Designing a two-helix minibinder against a MIP18 family-like protein

The target is a MIP18 family-like domain-containing protein from the Terrabacteria group, and the binder is a minibinder of 69 residues. Nothing here was measured in a lab: the structures are predicted, and each effect on binding was called from a structure prediction model's own confidence in the interface.

Target sequence: MDVTEKLWAELEEVIDPEVGVNIVDLGLVYDIAVDEENNVTVTMTLTIPECPLRDMIVSNVEAKAKSIPGVGNVHVNLVFEPRWSPARMNDRAREEIRNRRAHV

Starting binder sequence: SIDDEIEKILAYLRILRRRIREVIKELEDADDDDDDRDELEFEIEVLLFKFDFHADRLRELMRRRRRNQ

Predicted complex (target, then binder):
């Protein structure tokens, strides 16, 4: 598995604690760029820009990316254009949300 | 400080409440068979999870503050 594939897989382990769904399934990760020296830029957003857990989520992304052997520097490019919307969620996130609503 | 954290949570809950009200109004205006309706319903659920998470945290912080007084 190349570094980019590993990065996407590792970021599935980063949970948005407010929603209880990982940030990849929520559609919060817009892009992962890896240069020839294995320096990583993760371009991502938040469901609400003013989220007080912002620094914690960014730190968790950095830590997960750094945990991959051979990864160099990691930069999180936090953006708010385009804004997040529920349309960015994949089927796994949608199913998890439906299941929680059904069992509330 | 605990007071600073309480203030941050209160400010965020106001933002969440405002957004929830906006989405509920959009949902009330949507046709029953509109594809946008499903997206609005998911948005409400996401916002409610966020609200509940921070409301629980706020209640705990307020309890801690009372004990420390």
């Amino acid at each position: 598995m190349d570094v980019t594939e590993k990065l996407w897989a590792e970021l599935e382990e980063v949970i948005d604690p407010e929603v209880g769904v990982n940030i990849v399934d929520l559609g919060l990760v817009y892009d992962i760029a890896v240069d020839e020296e294995n320096n990583v830029t993760v371009t991502m957003t938040l469901t609400i820009p003013e989220c007080p857990l912002r620094d914690m989520i960014v730190s968790n992304v950095e830590a997960k990316a750094k945990s991959i052997p051979g990864v160099g520097n990691v930069h999180v490019n936090l953006v708010f254009e385009p804004r997040w919307s529920p349309a960015r969620m994949n089927d796994r996130a949608r199913e998890e949300i439906r299941n929680r609503r059904a069992h509330v | 400080s605990i007071d600073d954290e309480i203030e941050k949570i209160l400010a965020y809950l106001r933002i969440l409440r405002r957004r929830i009200r906006e989405v509920i109004k959009e949902l009330e205006d949507a046709d029953d068979d509109d594809d946008d309706r499903d997206e609005l319903e998911f948005e409400i659920e996401v916002l409610l999870f966020k609200f509940d998470f921070h409301a629980d945290r706020l209640r705990e912080l307020m309890r801690r503050r009372r004990r420390n007084q």

In the predicted complex, the starting binder lay on the target with two helices. Helix 2 made most of the contacts. Its F42 packed against the target's M89, R94, I97 and R98, and its F49 against V19, I97 and R100. E43 sat on P86, V46 on W84, and E45 on I97 and R101. E39 paired with R94 and hydrogen-bonded to the backbone of A87. Further along, K50 formed a salt bridge with E18, F53 packed on P17, E18 and L53, and H54 hydrogen-bonded to E18. Helix 1 added Y12, which covered I48, E50, C51 and P52, and I15, against E50. The target thus offers greasy patches bordered by arginines on one side and acids on the other. This binder was the first template.

The first design carried E41D, F42L and L47R. These edits were predicted to reduce binding greatly, so the template stayed as it was. L42 kept the target's M89, R94 and R98 but lost I97, and residue 41 touched nothing before or after. R47 only grazed T47 and I48, where L47 had brushed I48. Binder R19 even gained a salt bridge with E50. The contacts don't account for so large a drop, though a charge in place of a greasy side chain at 47 may have contributed.

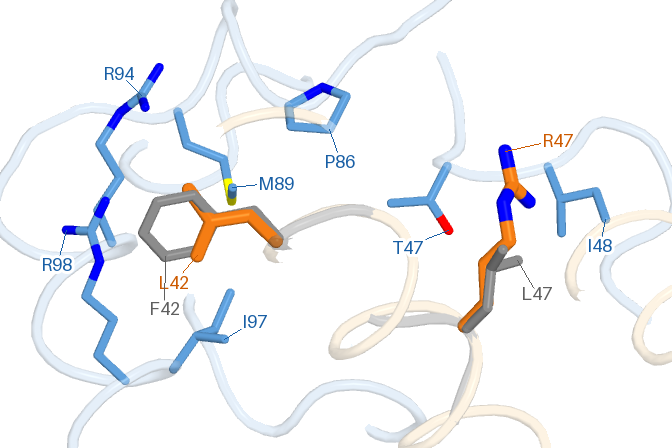
Close-up of F42L and L47R, old side chains gray and new ones orange, with the target's T47, I48, P86, M89, R94, I97 and R98 in blue. Dashes in these pictures mark polar contacts in a single prediction; some don't hold up in repeat predictions, and the text doesn't count them.

The next design paired F42L with E43M. It was predicted to outbind the template, and became the new one. L42 again gave up I97 while keeping M89, R94 and R98. E43 had rested its charged side chain on P86; M43 covered both P86 and W84. Binder D38 also gained salt bridges with R94 and R98. An uncharged, flexible side chain probably suits the W84 and P86 surface better than an acid, but the two edits weren't separated.

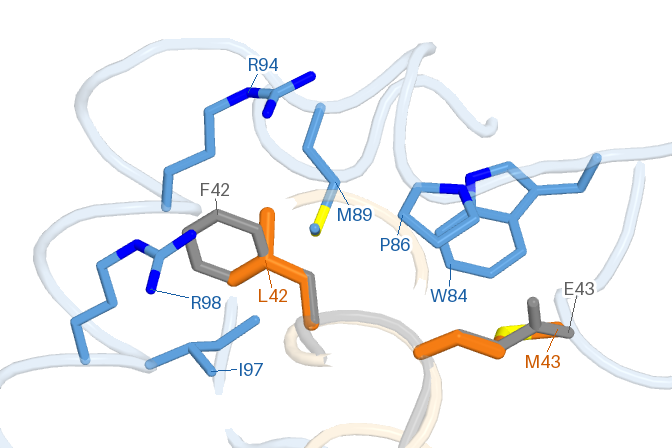
Close-up of F42L and E43M, with the target's W84, P86, M89, R94, I97 and R98.

On that template, Y12A, F49L and H54D were combined. The prediction was an equally good binder, so the template was kept. A12 held only P52 of the four residues Y12 had covered. L49 still packed on V19 and I97 but exchanged R100 for R101. D54 lost the hydrogen bond to E18 and sat near it with the same charge. D38 lost both arginines, while D52 gained a salt bridge with R101. The gains may have offset the losses.

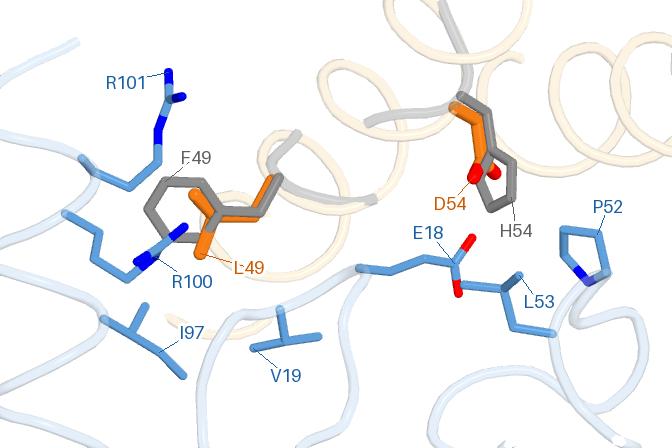
Close-up of F49L and H54D, with the target's E18, V19, P52, L53, I97, R100 and R101.

Y12R and R19V came next. In predicted binding this was a large step backward, and the template was unchanged. R12 made a salt bridge with E18 and hydrogen-bonded to the backbone of E50, but packed only on P52. V19 of the binder touched nothing, where R19 had grazed I48. I15 also lost E50, and D38 lost R98. Y12A had shed similar packing at no predicted cost, so that loss alone doesn't explain the result.

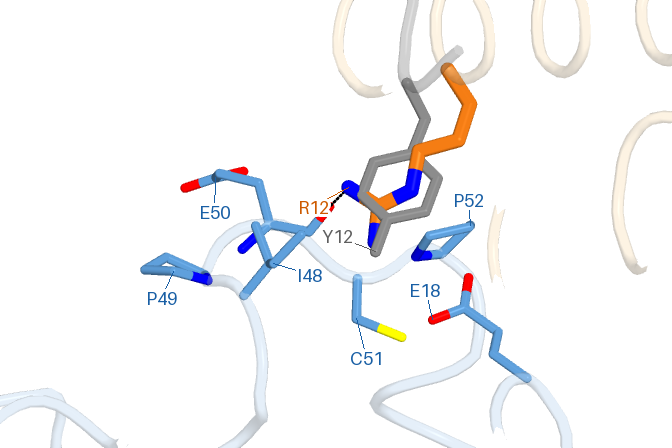
Close-up of Y12R, with the target's E18, I48, P49, E50, C51 and P52.

Another design brought together Y12F, E45M and F49N. It was likely a wash, and the template carried on. F12 kept all of Y12's packing on I48, E50, C51 and P52. M45 gave up a salt bridge with R101 but packed on I97, R98 and R101. N49 dropped the packing on V19, I97 and R100 for a hydrogen bond to R101, which also gained a salt bridge with D52. The new contacts around R101 may have balanced what N49 lost.

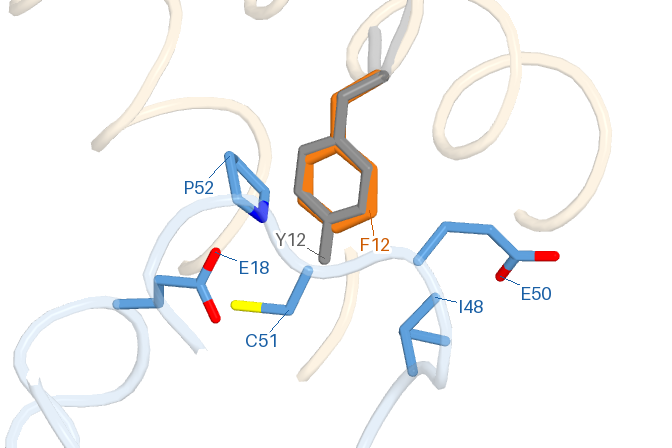
Close-up of Y12F, with the target's E18, I48, E50, C51 and P52.

Y12H was then tried with F53L. The pair was predicted to reduce binding sharply, and the template remained in place. H12 held on to P52 alone. L53 of the binder packed only on E18, losing the target's P17 and L53, and D38 lost its salt bridge with R94. Leucine is smaller than phenylalanine and may cover less of the patch at 53, but the histidine could equally be to blame.

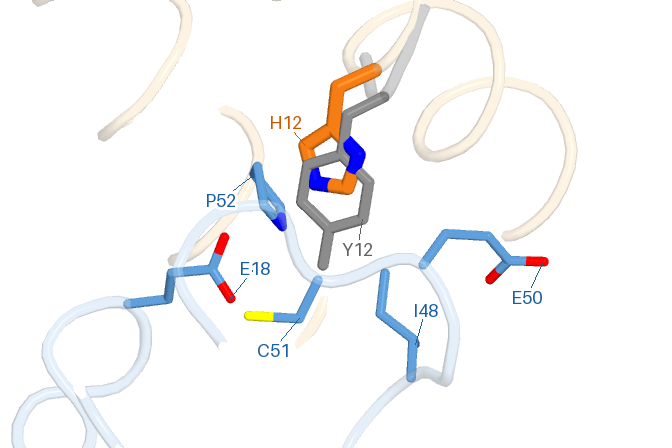
Close-up of Y12H, with the target's E18, I48, E50, C51 and P52.

The following design joined Y12A to K50A. It was predicted to underperform the template, which was retained. A12 again reached only P52. K50 had paired with E18, packed on I48 and hydrogen-bonded to T47; A50 merely packed on E18. Binder L16 picked up I48 in partial exchange. Losing the tyrosine's packing and the lysine's charge pairing together was perhaps too much, though neither edit can be singled out.

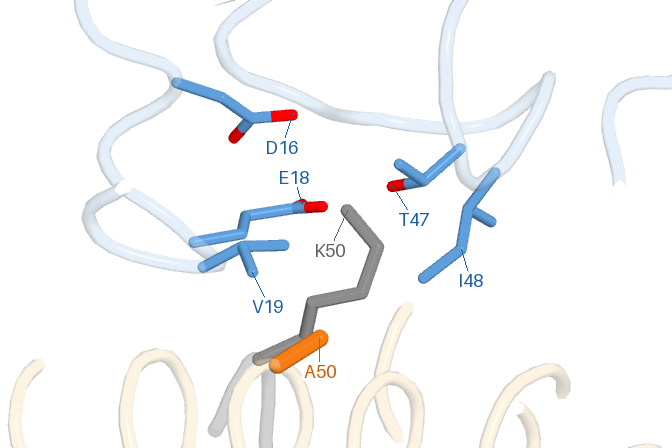
Close-up of K50A, with the target's D16, E18, V19, T47 and I48.

E41Q, L42Q and H54Y were made together. The result was predicted to be a much weaker binder, and the template held. Q42 kept M89, added P86 and hydrogen-bonded to R94, but lost R98. D38 lost its salt bridges with both R94 and R98. Y54 kept its hydrogen bond to E18 and its packing on P52 but lost the target's L53, while residue 41 stayed clear of the target. A polar side chain at 42 probably fits the greasy surface at M89 less well than leucine does.

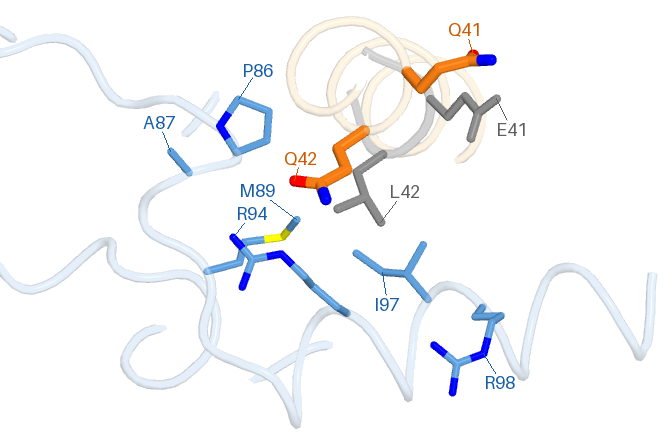
Close-up of L42Q and E41Q, with the target's P86, A87, M89, R94, I97 and R98.

M43W and F49Y made up the next design. In predicted binding it was neither a gain nor a loss, so the template stood. W43 spread over I48, W84, S85 and P86, more than M43 had covered. Y49 kept I97 and R100 but lost V19. E39 lost both its hydrogen bond to the backbone of A87 and its salt bridge with R94, and D38 also let go of R94. The broader aromatic contact may have been paid for in lost charge pairing.

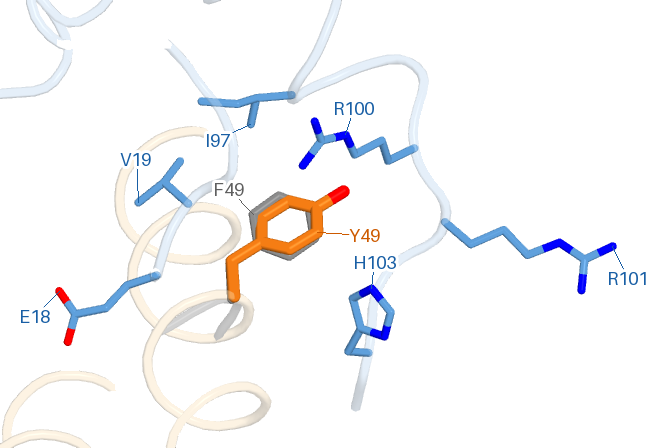
Close-up of F49Y, with the target's E18, V19, I97, R100, R101 and H103.

E45M, F49L and K50A were introduced together. This was likely an improvement, and these edits joined F42L and E43M in a new template. M45 lost the salt bridge with R101 but packed on I97, R98 and R101. L49 kept V19, I97 and R100 and added R101. A50 kept only its packing on E18, giving up the salt bridge, T47 and I48. Around it, Y12 now packed on E18 and L16 on I48. Greasy contact along this face may have outweighed the lost charges, but no single edit can claim the gain.

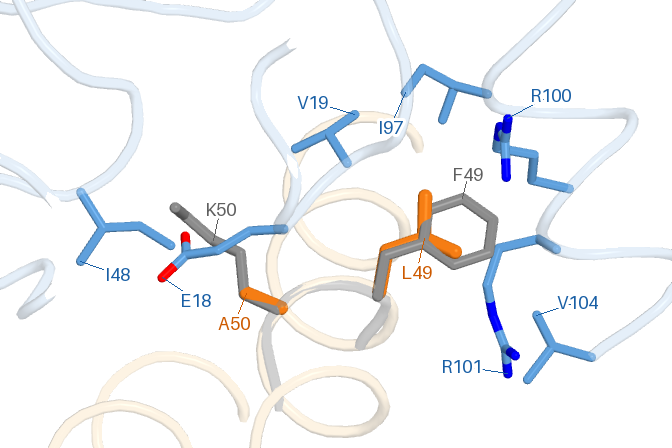
Close-up of F49L and K50A, with the target's E18, V19, I48, I97, R100, R101 and V104.

From there, L16Y, D38Y and H54N were tried. They were predicted to reduce binding, and the template was left alone. Y16 hydrogen-bonded to E18 and packed on E18 and I48, but Y12 lost I48. Y38 exchanged salt bridges with R94 and R98 for one hydrogen bond to R98. N54 kept the hydrogen bond to E18 without the packing on E18, P52 and L53. Any of these losses could have mattered.

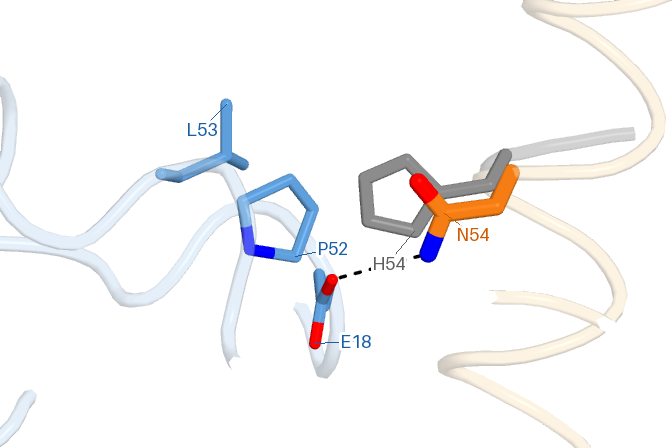
Close-up of H54N, with the target's E18, P52 and L53.

The next design kept L16Y and D38Y but left H54 in place. It too was predicted to underperform the template, which stayed. The drop therefore didn't depend on H54N. Y16 again bonded to E18 and packed on I48, while Y12 lost its hydrogen bond to E18 and its packing on both E18 and I48. The larger side chain at 16 may simply have taken over ground that Y12 held.

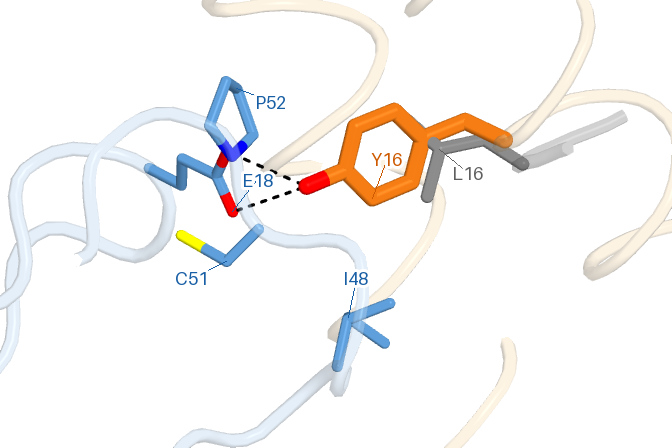
Close-up of L16Y, with the target's E18, I48, C51 and P52.

D38Y was then combined with E26R, with L16 restored. The prediction was an equally good binder, and the template was kept. Y38 only grazed R94, both of D38's salt bridges were gone, and E39 lost its own with R94. R26, like E26, was clear of the target. D38's charge thus seems dispensable here, which shifts suspicion for the two previous designs towards L16Y.

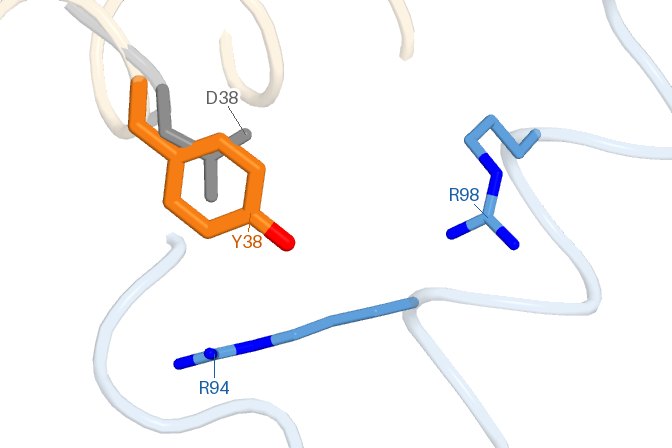
Close-up of D38Y, with the target's R94 and R98.

I15V and L16Y followed. In predicted binding they were a step backward, and the template didn't change. V15 still packed on E50. Y16 bonded to E18 and packed on I48 and P52, and R19 gained a salt bridge with E50, yet Y12 again lost E18 and I48. The same displacement by a bulkier neighbor would fit.

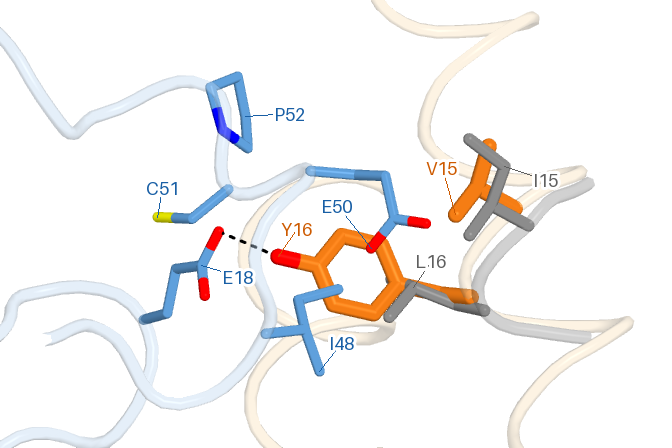
Close-up of L16Y and I15V, with the target's E18, I48, E50, C51 and P52.

Next, L16A was paired with L49V. This was likely a setback, so the template persisted. A16 no longer reached I48, and Y12 lost its contacts with E18. V49 kept V19 and R100 but lost I97 and R101. Both new side chains are smaller and probably left greasy surface uncovered, though their shares can't be divided.

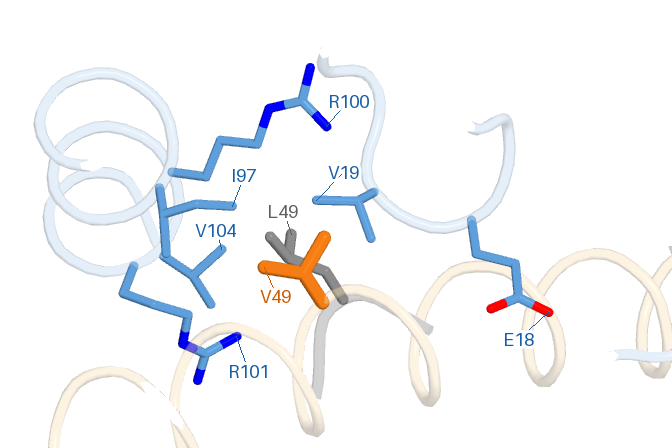
Close-up of L49V, with the target's E18, V19, I97, R100, R101 and V104.

V46I and L48I were made as a pair. Their predicted effect on binding was essentially nothing, and the template continued. I46 kept W84 and added M89 and I97, while I48 of the binder packed on R101 as L48 had. These are swaps between similar greasy side chains, which may be why little changed.

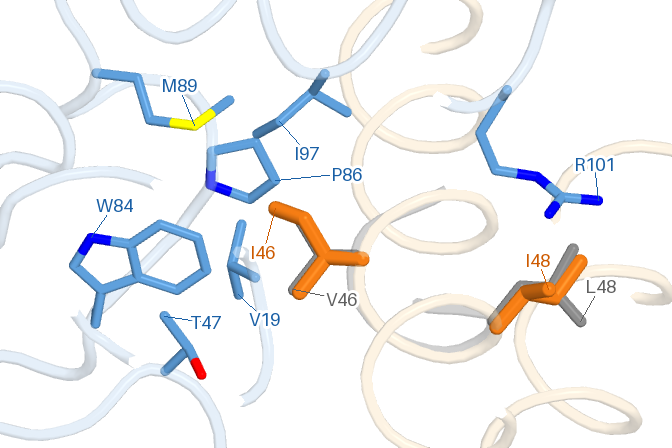
Close-up of V46I and L48I, with the target's T47, V19, W84, P86, M89, I97 and R101.

A11H, L16Y and L48Q formed another design. It was predicted to bind less well than the template, which was retained. H11 touched nothing, and Q48 kept R101 while adding a hydrogen bond to it. Y16 bonded to E18 and packed on I48 and P52, but once more Y12 lost E18 and I48. Crowding at 16 remains a plausible reason.

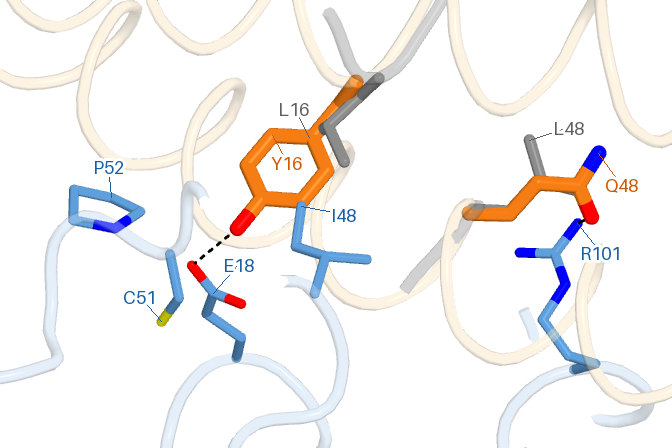
Close-up of L16Y and L48Q, with the target's E18, I48, C51, P52 and R101.

L49G and F53P were then put in together. The outcome was a predicted weaker binder, and the template stayed put. G49 only skimmed E18 and R101, where L49 had packed on V19, I97, R100 and R101. P53 just grazed P17 and E18 and lost the target's L53. Two sizeable greasy side chains had been cut down at once, which probably cost packing.

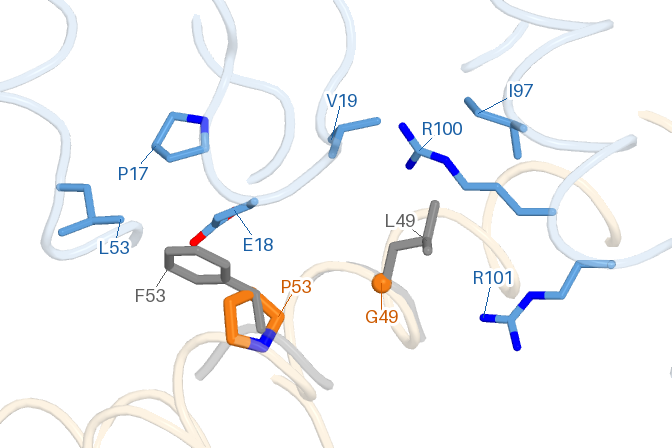
Close-up of L49G and F53P, with the target's P17, E18, V19, L53, I97, R100 and R101.

The last design held D52R and R57I. In predicted binding it was neither a gain nor a loss, so the template was final. R52 gave up D52's salt bridge with R101 and only brushed V104. I57 lost R57's faint touch on the target's L53, and E39 lost its bonds to A87 and R94. The contacts suggest a cost that the prediction didn't show.

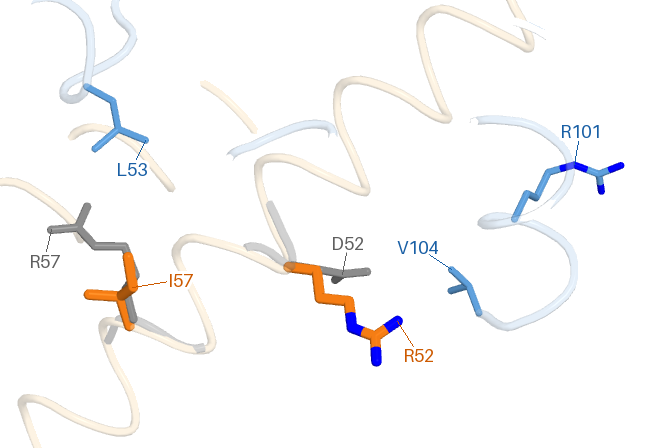
Close-up of D52R and R57I, with the target's L53, R101 and V104.

The best design overall was therefore the starting binder with F42L, E43M, E45M, F49L and K50A, predicted to bind better than the start.

Final binder sequence: SIDDEIEKILAYLRILRRRIREVIKELEDADDDDDDRDELELMIMVLLLAFDFHADRLRELMRRRRRNQ

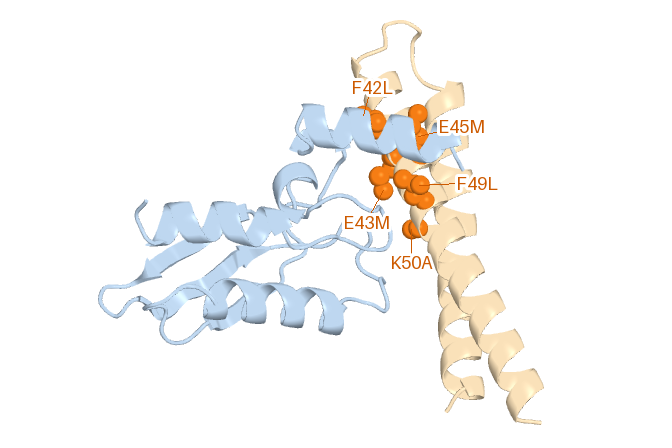
The whole final complex, target pale blue and binder pale orange, with the side chains that differ from the start as orange spheres.

What the predictions favor is a greasy stripe along helix 2, facing the target's W84, P86, M89 and I97 and the carbon-rich parts of its arginines. Leucine at 42 and methionine at 43 were carried in the first gain, and methionine at 45 and leucine at 49 in the second. Position 43 also took tryptophan, and 46 and 48 took isoleucine, without predicted loss. Glutamine at 42 and arginine at 47 appeared in designs that fell far, so polar or charged side chains there look risky, though each had company.

Position 49 tolerated several side chains in mixed designs, but valine and glycine came with losses; a side chain that reaches V19 and I97 is the safer choice. At 53, phenylalanine covers P17, E18 and L53, and both replacements tried, leucine and proline, came with losses.

On helix 1, leucine at 16 looks best left alone. Tyrosine there accompanied a loss all four times, each time with Y12 losing I48, and alanine fared no better. At 12, an aromatic ring that packs on I48, E50, C51 and P52 is a sound choice: phenylalanine held level, alanine gave mixed results, and arginine and histidine came with large drops.

Charge pairing seems secondary. Losing the salt bridges of D38 or D52 brought no predicted loss in the designs that best tested them, and K50's pairing with E18 was given up in the final design. An added salt bridge or hydrogen bond is a poor trade if it disturbs the greasy packing nearby.